Designing a minibinder against an IstB-like ATP-binding domain

The target, from a bacterial IstB-like ATP-binding domain-containing protein: MNEKPKTPEEQLHWLKLRFMLEQYKSLADTAAKKDWSHQEYFEKLLKGETDLRWDNGINRRIRLARFPVIKTMDQFQWTWPKKINRPQVQQLCRLNFIEQKANVIFLGGVGLGKTHLATAIGYQACLKGYTVLFTTAIDVINTLSSDQAAGQLKKGLKKYLKPSLLILDELCKALHKPSYVK

The starting minibinder: MRKFKLELKEDGSIAVEPEDDASPDEERKFIRIEFGEPDDSAYLMSLEDTGDFLESLYDAWKEARKQ

Computed backbone of the complex, before any changes:
């Protein structure tokens, strides 16, 4: 930090190129054994660094979304929710609504297919680079109550609007049994 | 600012509807998506409507508390 980095290792560290820092020598040995061109070697370094950053971004978005479990679209069985509007749900699975500045809110009680679909859409959104927040109606209410007592209700709402996708669960419990009232 | 009505129905499900009779004329989507059982609903809505909905949720919870 106090001096300009001089060695490749110092420069890679300063530039925050962790894949290259850890792998450039071993990849050079592989390149020599396999007779890679200089361009091929460079492209492998870039790909390795890009993949690391992309994966780190995915992992961060998954962690911050606070999913209760991880579900994927491949695991979804369309035969379980018997009265599902499949054309509308299939359109949601394309995630185009996120690009259009829209959101989908999942509401209601214990869902066998609903929770799976909501989580799978959220997980897919994280893979595609979108931010997601999974929360419960009770947690939202508790947060907004605290914010309103401090005169900050509209500011408190911004954290729920910041993600590209908000998943809200267990709404019935919040209205029917106000267990946090007292 | 748009208000949302949240109704707890006799079967335990919740219906969500905007309170304005004249929808904004246009482009503000609010679409209920049938998703299995009646209490397993999803709603496609704009980000602005999401904010208004969360305020309506908080207001509905406060009203339920008075009982």
């Amino acid at each position: 930090m106090n001096e300009k980095p001089k060695t490749p290792e110092e420069q890679l560290h300063w530039l925050k190129l962790r894949f290259m820092l850890e792998q450039y020598k071993s990849l050079a040995d592989t390149a020599a054994k396999k007779d890679w061109s200089h361009q091929e070697y460079f492209e492998k370094l870039l790909k390795g660094e890009t993949d690391l950053r992309w994966d780190n971004g995915i992992n961060r978005r998954i962690r911050l979304a606070r999913f209760p479990v991880i579900k994927t679209m491949d695991q979804f069985q369309w035969t379980w929710p018997k009265k599902i509007n499949r054309p509308q749900v299939q359109q949601l699975c394309r995630l185009n609504f996120i690009e259009q500045k829209a959101n989908v809110i999942f509401l209601g009680g214990v869902g066998l297919g609903k929770t799976h679909l909501a989580t799978a859409i959220g997980y897919q959104a994280c893979l595609k680079g979108y931010t997601v927040l999974f929360t419960t109606a009770i947690d939202v209410i508790n947060t907004l109550s605290s914010d309103q007592a401090a005169g900050q209700l509209k500011k408190g709402l911004k954290k729920y609007l910041k993600p590209s996708l908000l998943i809200l669960d267990e709404l019935c419990k919040a209205l029917h049994k106000p267990s946090y009232v007292k | 600012m748009r208000k949302f009505k949240l109704e707890l129905k006799e079967d335990g499900s919740i219906a969500v509807e905007p309170e304005d009779d004249a929808s904004p004329d246009e482009e503000r989507k609010f679409i209920r998506i049938e998703f299995g059982e009646p209490d397993d609903s999803a709603y496609l809505m704009s980000l602005e409507d999401t904010g208004d909905f969360l305020e309506s949720l908080y207001d509905a919870w406060k009203e339920a508390r008075k009982q």

The binder had 67 residues, so every residue numbered higher here is the target's. Its fourth strand paired with the target strand spanning Asn103 to Leu107, its third strand and following loop reached Ile84, Leu92 and Leu117, and its second helix covered a largely hydrophobic surface including Ile141, Leu157 and Leu171. All structures and binding effects were predicted by computation, with nothing measured experimentally. Each variant was built on the best design so far, the incumbent, and compared with it.

The first variant combined T50A, L54Y and R65M in the second helix, where Thr50 touched Leu161, Leu54 lay against Leu157 and Tyr160, and Arg65 had no steady partner. Predicted binding was greatly reduced. The binder could not be placed reliably; tyrosine may have been too bulky at 54, though it was not tested alone.

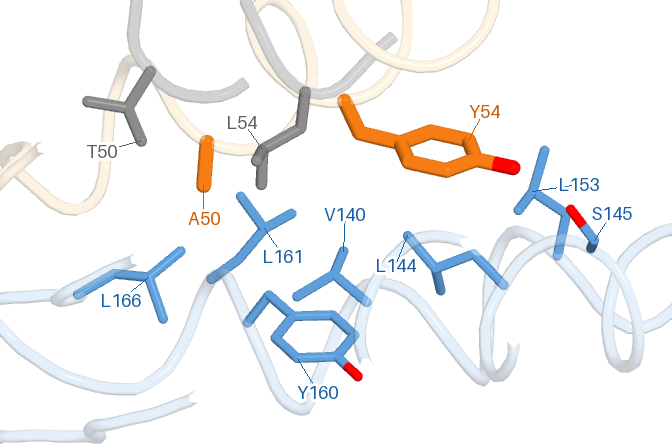
L54Y and T50A near Tyr160 and Leu161, with old side chains gray, new ones orange and target residues blue. These views use one predicted model apiece and draw its polar contacts as dashes; the description keeps to bonds found in a majority of the models.

Next came V16I, I33N and L44A. Loop residue Val16 rested on Leu107, while in the strands Ile33 met Gln88 and Leu92, and Leu44 met Phe97. The variant ranked worse. Ile16 kept its contact, but Asn33 and Ala44 only grazed the target, suggesting that lost hydrophobic packing was the cost.

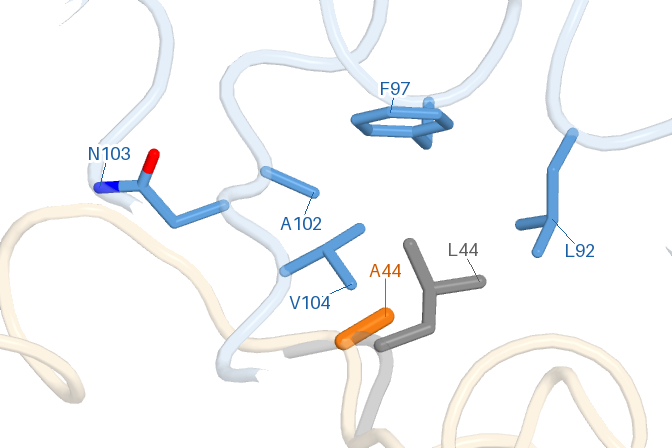
L44A beside the target's Leu92, Phe97 and Val104.

L8A, A42S and L57Y changed strand residues touching His176 and Phe106, respectively, and a helical leucine among Ala137, Ile141, Leu171 and Leu175. The set was computed to be unfavorable. The binder shifted, Ala8 lost contact and Tyr57 gave up Leu175. New hydrogen bonds from Ser42 to Asp169 and Tyr57 to the Leu171 backbone apparently did not compensate.

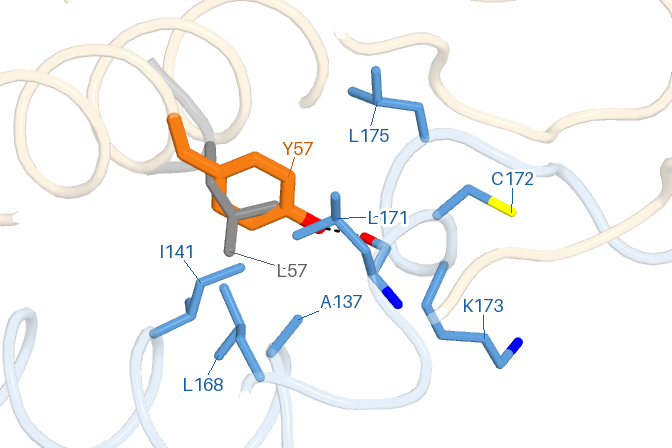
L57Y among the target's Ala137, Ile141, Leu171 and Leu175.

L8M, I14L, E34Y and F53N followed. In the strands, Leu8 touched His176, Ile14 met Leu171, Cys172 and Leu175, and Glu34 skimmed the Lys83 region; helical Phe53 lay on Ile105 and Leu171. This variant ranked far worse and yielded no dependable complex. Placing polar asparagine against hydrophobic residues was a plausible cause.

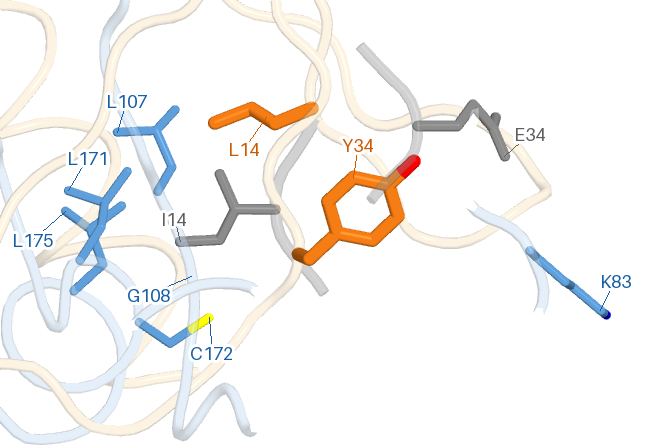
I14L and E34Y, overlaid on the earlier pose, near the target's Leu171 and Lys83.

Y43L, L47K and E55L altered the fourth strand and second helix. Tyr43 paired with Ile105 and touched Leu107, Leu47 bonded to the Lys101 backbone, and Glu55 lay against Leu157. Predicted binding was improved, and this became the incumbent. The binder moved so that Leu43 paired with Leu168 and Lys47 with Ser164, while Leu55 added Leu153. The new strand pairing may explain the gain, but no single substitution could be credited.

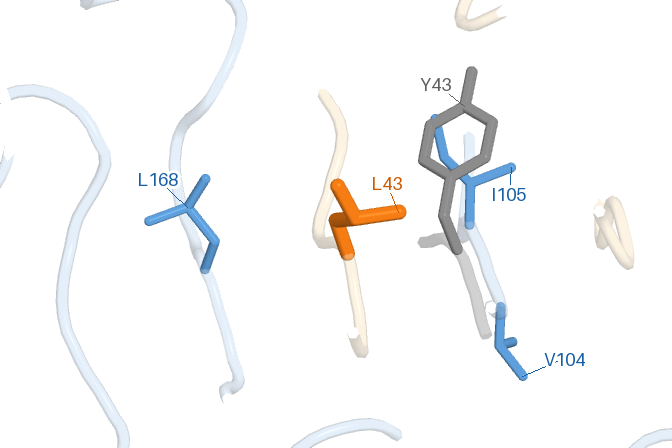
Y43L by the target's Val104, Ile105 and Leu168, with the old binder overlaid on the new pose.

I14F, K29R and F53L were then tried. Ile14 touched Leu171 and Cys172, first-helix Lys29 met Ala102 and Asn103, and Phe53 covered Leu168 and Leu171. Predicted binding was essentially unchanged, so the incumbent stayed. Phe14 added Ile105 and Leu175, and Arg29 reached Lys101, perhaps offsetting the packing lost by Leu53.

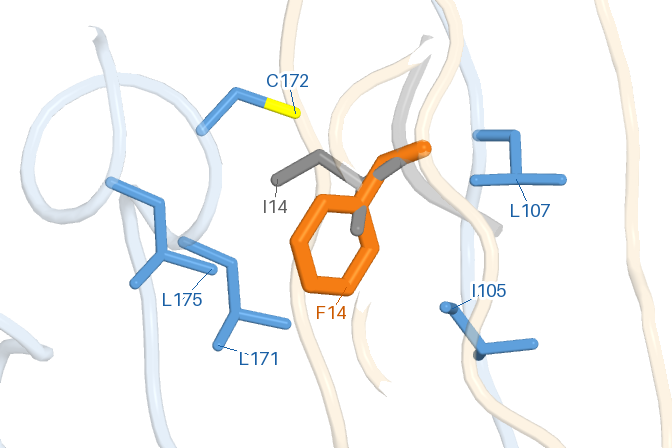
I14F with the target's Ile105, Leu171, Cys172 and Leu175.

Another variant carried I31Q, M45V, S46A and K66R. In the strands, Ile31 touched Val104, Met45 touched Asn103 and Ser46 hydrogen-bonded to Asn103; helical Lys66 brushed Lys177. Together the substitutions were expected to hurt. Backbone pairing survived but those side-chain contacts disappeared, and their combined loss may have mattered.

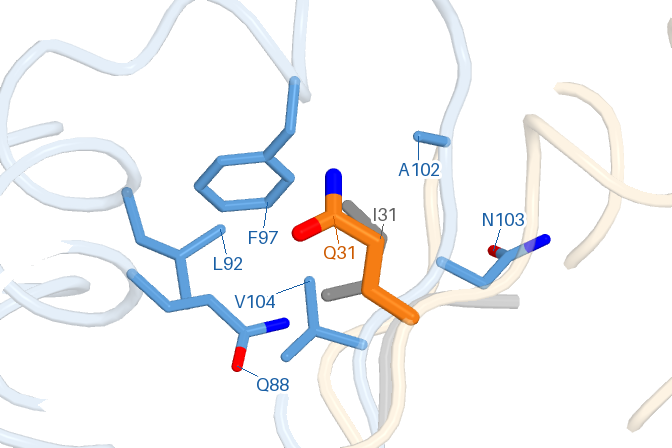
I31Q near the target's Leu92, Phe97 and Val104.

K29A, P38A, F53T and L57F involved the lysine against Ala102, a loop proline near Gly108, and two helical residues sharing Leu171. They were predicted to weaken binding sharply. Ala38 gained Leu107, but Ala29 lost Ala102, Phe57 lost Leu175 and Thr53 had no lasting contact. A small polar residue at 53 was again a suspect, as was an aromatic ring at 57.

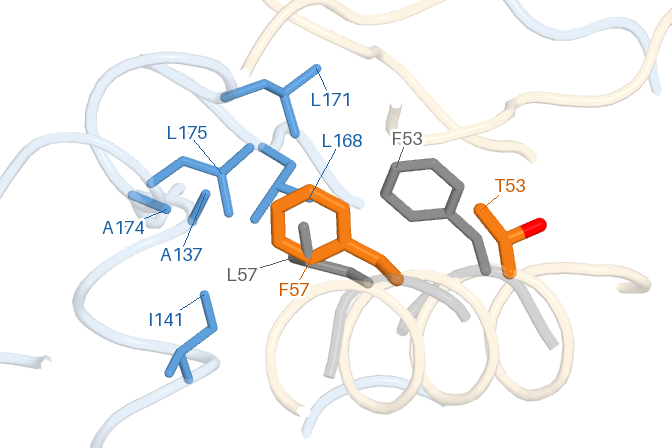
L57F and F53T facing the target's Ile141, Leu168 and Leu171.

K29R and M45V, at positions contacting Asn103, returned with D39P and S41A. Loop residue Asp39 bonded to the Gly108 backbone, and strand residue Ser41 paired with Glu170 and Leu171. The variant ranked level with the incumbent and was not kept. Pro39 lost the backbone bond while Ala41 gained packing against Leu171, possibly an even trade.

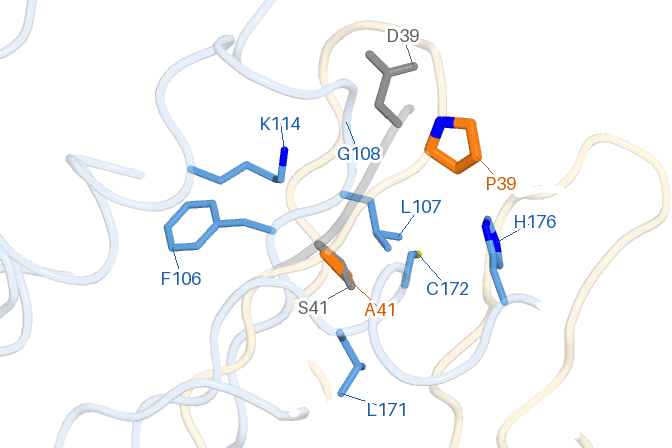
S41A and D39P near the target's Gly108, Leu171 and Cys172.

L43F, L44I and K47V changed the fourth strand and the start of the following helix. Leu43 touched Ile105, Leu44 sat among Val104, Phe106, Ile121 and Ile167, and Lys47 bonded to Ser164. The combination was computed to be strongly unfavorable. Val47 lost that backbone bond, though Phe43 and Ile44 remained well packed. The contacts hardly explained so large a drop.

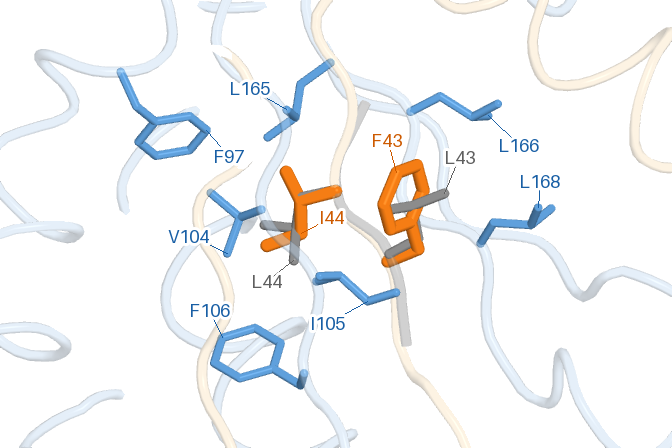
L44I and L43F among the target's Phe97, Val104, Ile105 and Phe106.

I31K, D39S and Y58L replaced the isoleucine paired with Asn103 and Ile105, the aspartate at Gly108, and a helical tyrosine on Leu144, Ser145 and Gln148. The ranking scarcely moved, leaving the incumbent in place. The binder shifted, Lys31 disengaged and Leu58 lost Gln148; fresh contacts from Leu6 and Phe35 may have made up the difference.

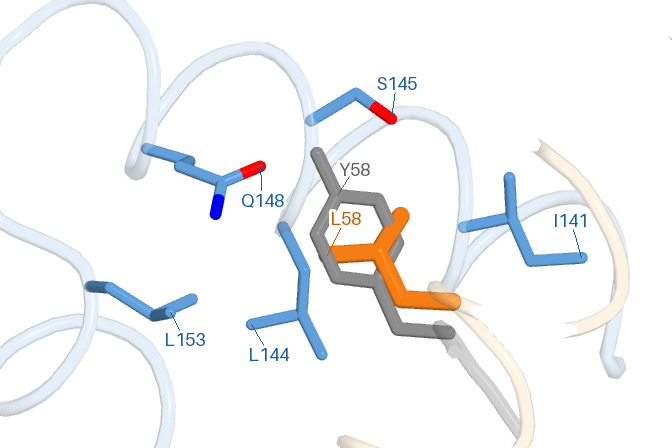
Y58L beside the target's Leu144, Ser145 and Gln148.

G12D, L54D and A60V came next. Strand residue Gly12 and helical Ala60 lightly touched Cys172 and Leu175, respectively, whereas Leu54 nestled among Val140, Leu157, Tyr160 and Leu166. Predicted binding fell steeply, with no trustworthy binding arrangement. Burying a charge at 54 was the likeliest problem, since aspartate pays heavily for leaving water.

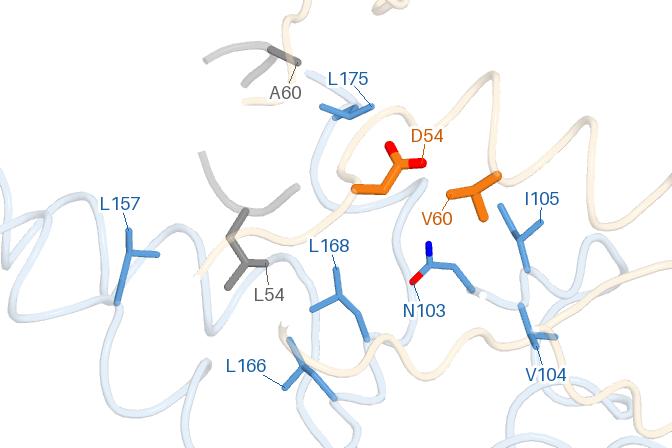
L54D and A60V, overlaid on the earlier pose, near the target's Leu157, Leu166 and Leu175.

D20P and F35L, both in loops, were combined with S41A. Asp20 had no steady contact, Phe35 lay among Pro81, Ile84, Phe106 and Lys114, and Ser41 touched Ile105. These substitutions were predicted to strengthen binding and were carried forward. Leu35 added Leu112, Leu117 and backbone bonds to Lys82 and Lys83, while neighboring Glu34 formed a salt bridge with Lys83. Ala41 packed against Leu171, and Pro20 stayed off the target. The smaller leucine may have let its loop settle closer.

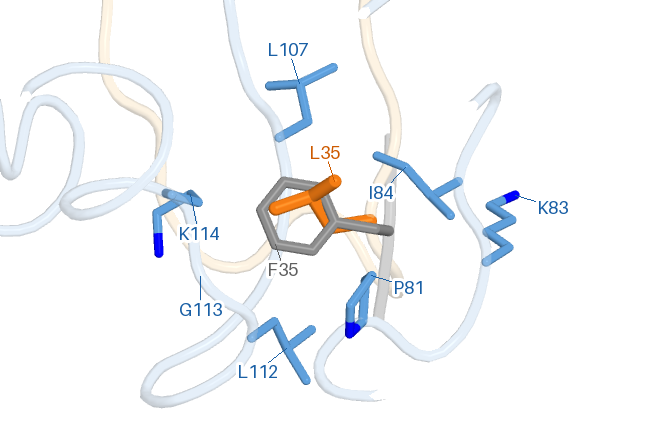
F35L among the target's Pro81, Lys83, Ile84 and Leu112.

L8Y, R32Q and L43M were all in strands, where Leu8 grazed Leu175, Arg32 touched Ile105, and Leu43 met Ile105 and Leu171. The computed effect was neutral, and none was retained. Met43 reproduced leucine's contacts, consistent with a flexible hydrophobic chain fitting there. Extra packing by Tyr8 and Gln32 brought no evident benefit.

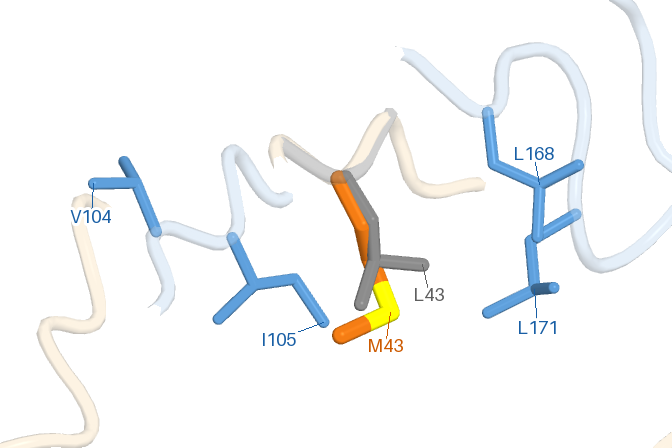
L43M with the target's Ile105, Leu168 and Leu171.

S46D, F53L, Y58L and Q67E replaced the serine bonded to Asn103, the phenylalanine on Leu168 and Leu171, the tyrosine bonded to Gln148, and the terminal glutamine near Lys177. Predicted binding held steady, as did the incumbent. Both side-chain hydrogen bonds vanished and the new leucines made only glancing contact, but Lys62 picked up Gln148 and Leu54 reached Leu144, perhaps compensating.

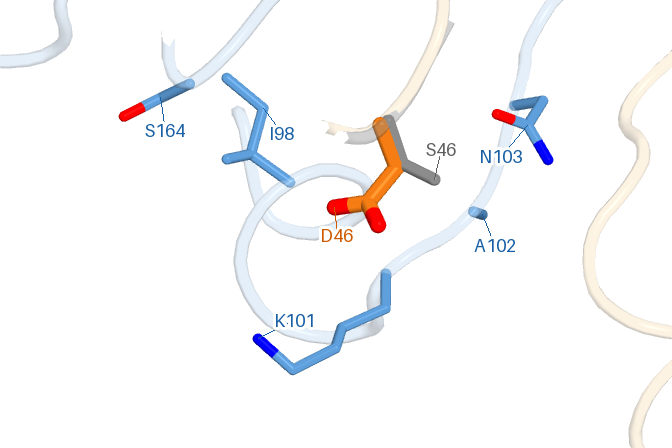
S46D near the target's Lys101, Asn103 and Ser164.

L35Y, L43T and Y58M changed the loop leucine by Ile84, the strand leucine on Ile105 and Leu171, and the tyrosine at Gln148. They were expected to hurt badly. The binder moved, Tyr35 lacked leucine's backbone bonds, and Thr43 paired with Ile105 instead of Leu168. This resembled the starting arrangement, suggesting that the earlier gains had been undone.

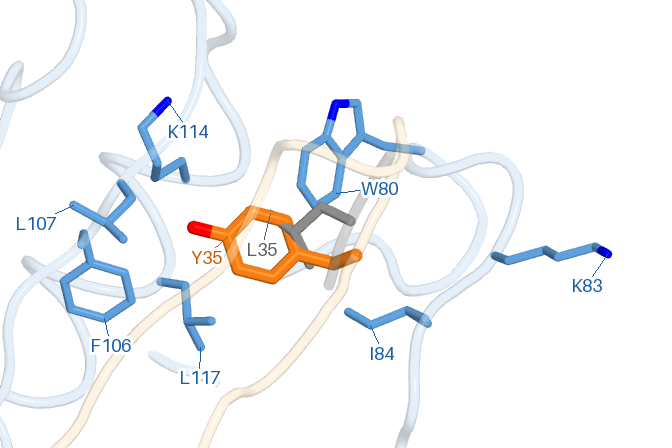
L35Y among the target's Ile84, Phe106, Lys114 and Leu117.

I14V, E34P, D39S and A64V altered strand residues Ile14, against Cys172 and Leu175, and Glu34, salt-bridged to Lys83, along with loop Asp39 and helical Ala64, which skimmed Gly108 and Leu175, respectively. The variant ranked better and became the incumbent. Val14 kept its packing and gained backbone bonds to Tyr180 and Lys182, Pro34 touched Lys83 without the salt bridge, and Ser39 and Val64 remained peripheral. Valine's preference for strands may have encouraged pairing with the target's tail, although its effect was not isolated.

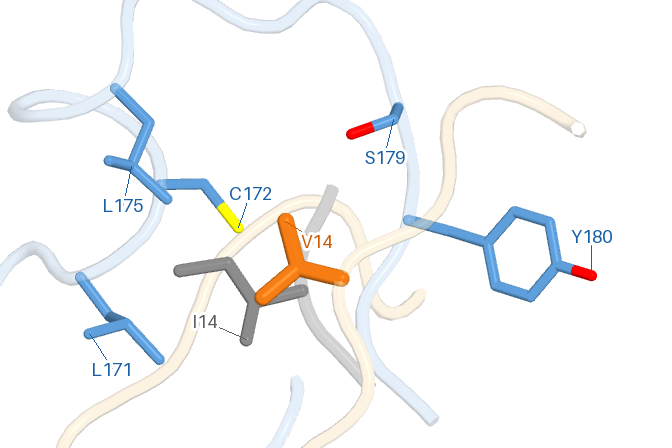
I14V beside the target's Cys172, Leu175 and Tyr180.

That design was the best overall and ranked far better than the start. It carried I14V, D20P, E34P, F35L, D39S, S41A, Y43L, L47K, E55L and A64V, and its interface was predicted with confidence.

Its sequence: MRKFKLELKEDGSVAVEPEPDASPDEERKFIRIPLGEPSDAALLMSKEDTGDFLLSLYDAWKEVRKQ

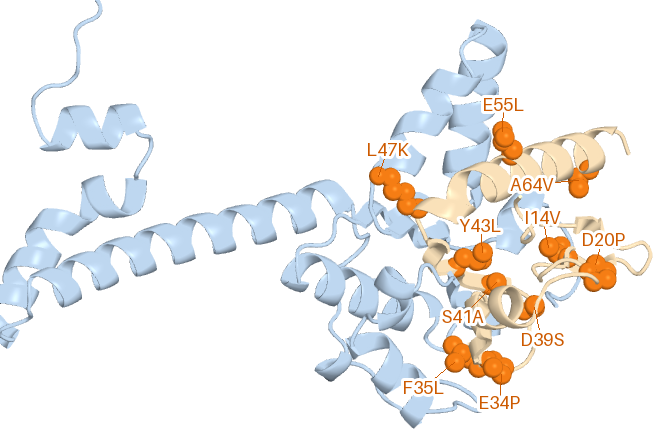
The final complex, with the target pale blue, the binder pale orange and side chains differing from the start as orange spheres.

Because substitutions came in groups, the lessons for single positions remained inferences. The predictions favored extensive backbone pairing: binder residues 31 to 35 along Asn103 to Leu107, residues 41 to 45 between that strand and Leu166 to Leu171, and Val14 against the target's tail. The favored side chains were mostly hydrophobic, with isoleucine at 33, leucine at 35 and 44, and leucine or methionine at 43. On the helix, they were phenylalanine or leucine at 53 and leucine at 54 and 57, while 58 tolerated leucine in place of tyrosine. The predictions argued against polar or charged residues at 33, 53 and 54, small ones at 43 and 44, and aromatic rings at 35, 43, 54 and 57.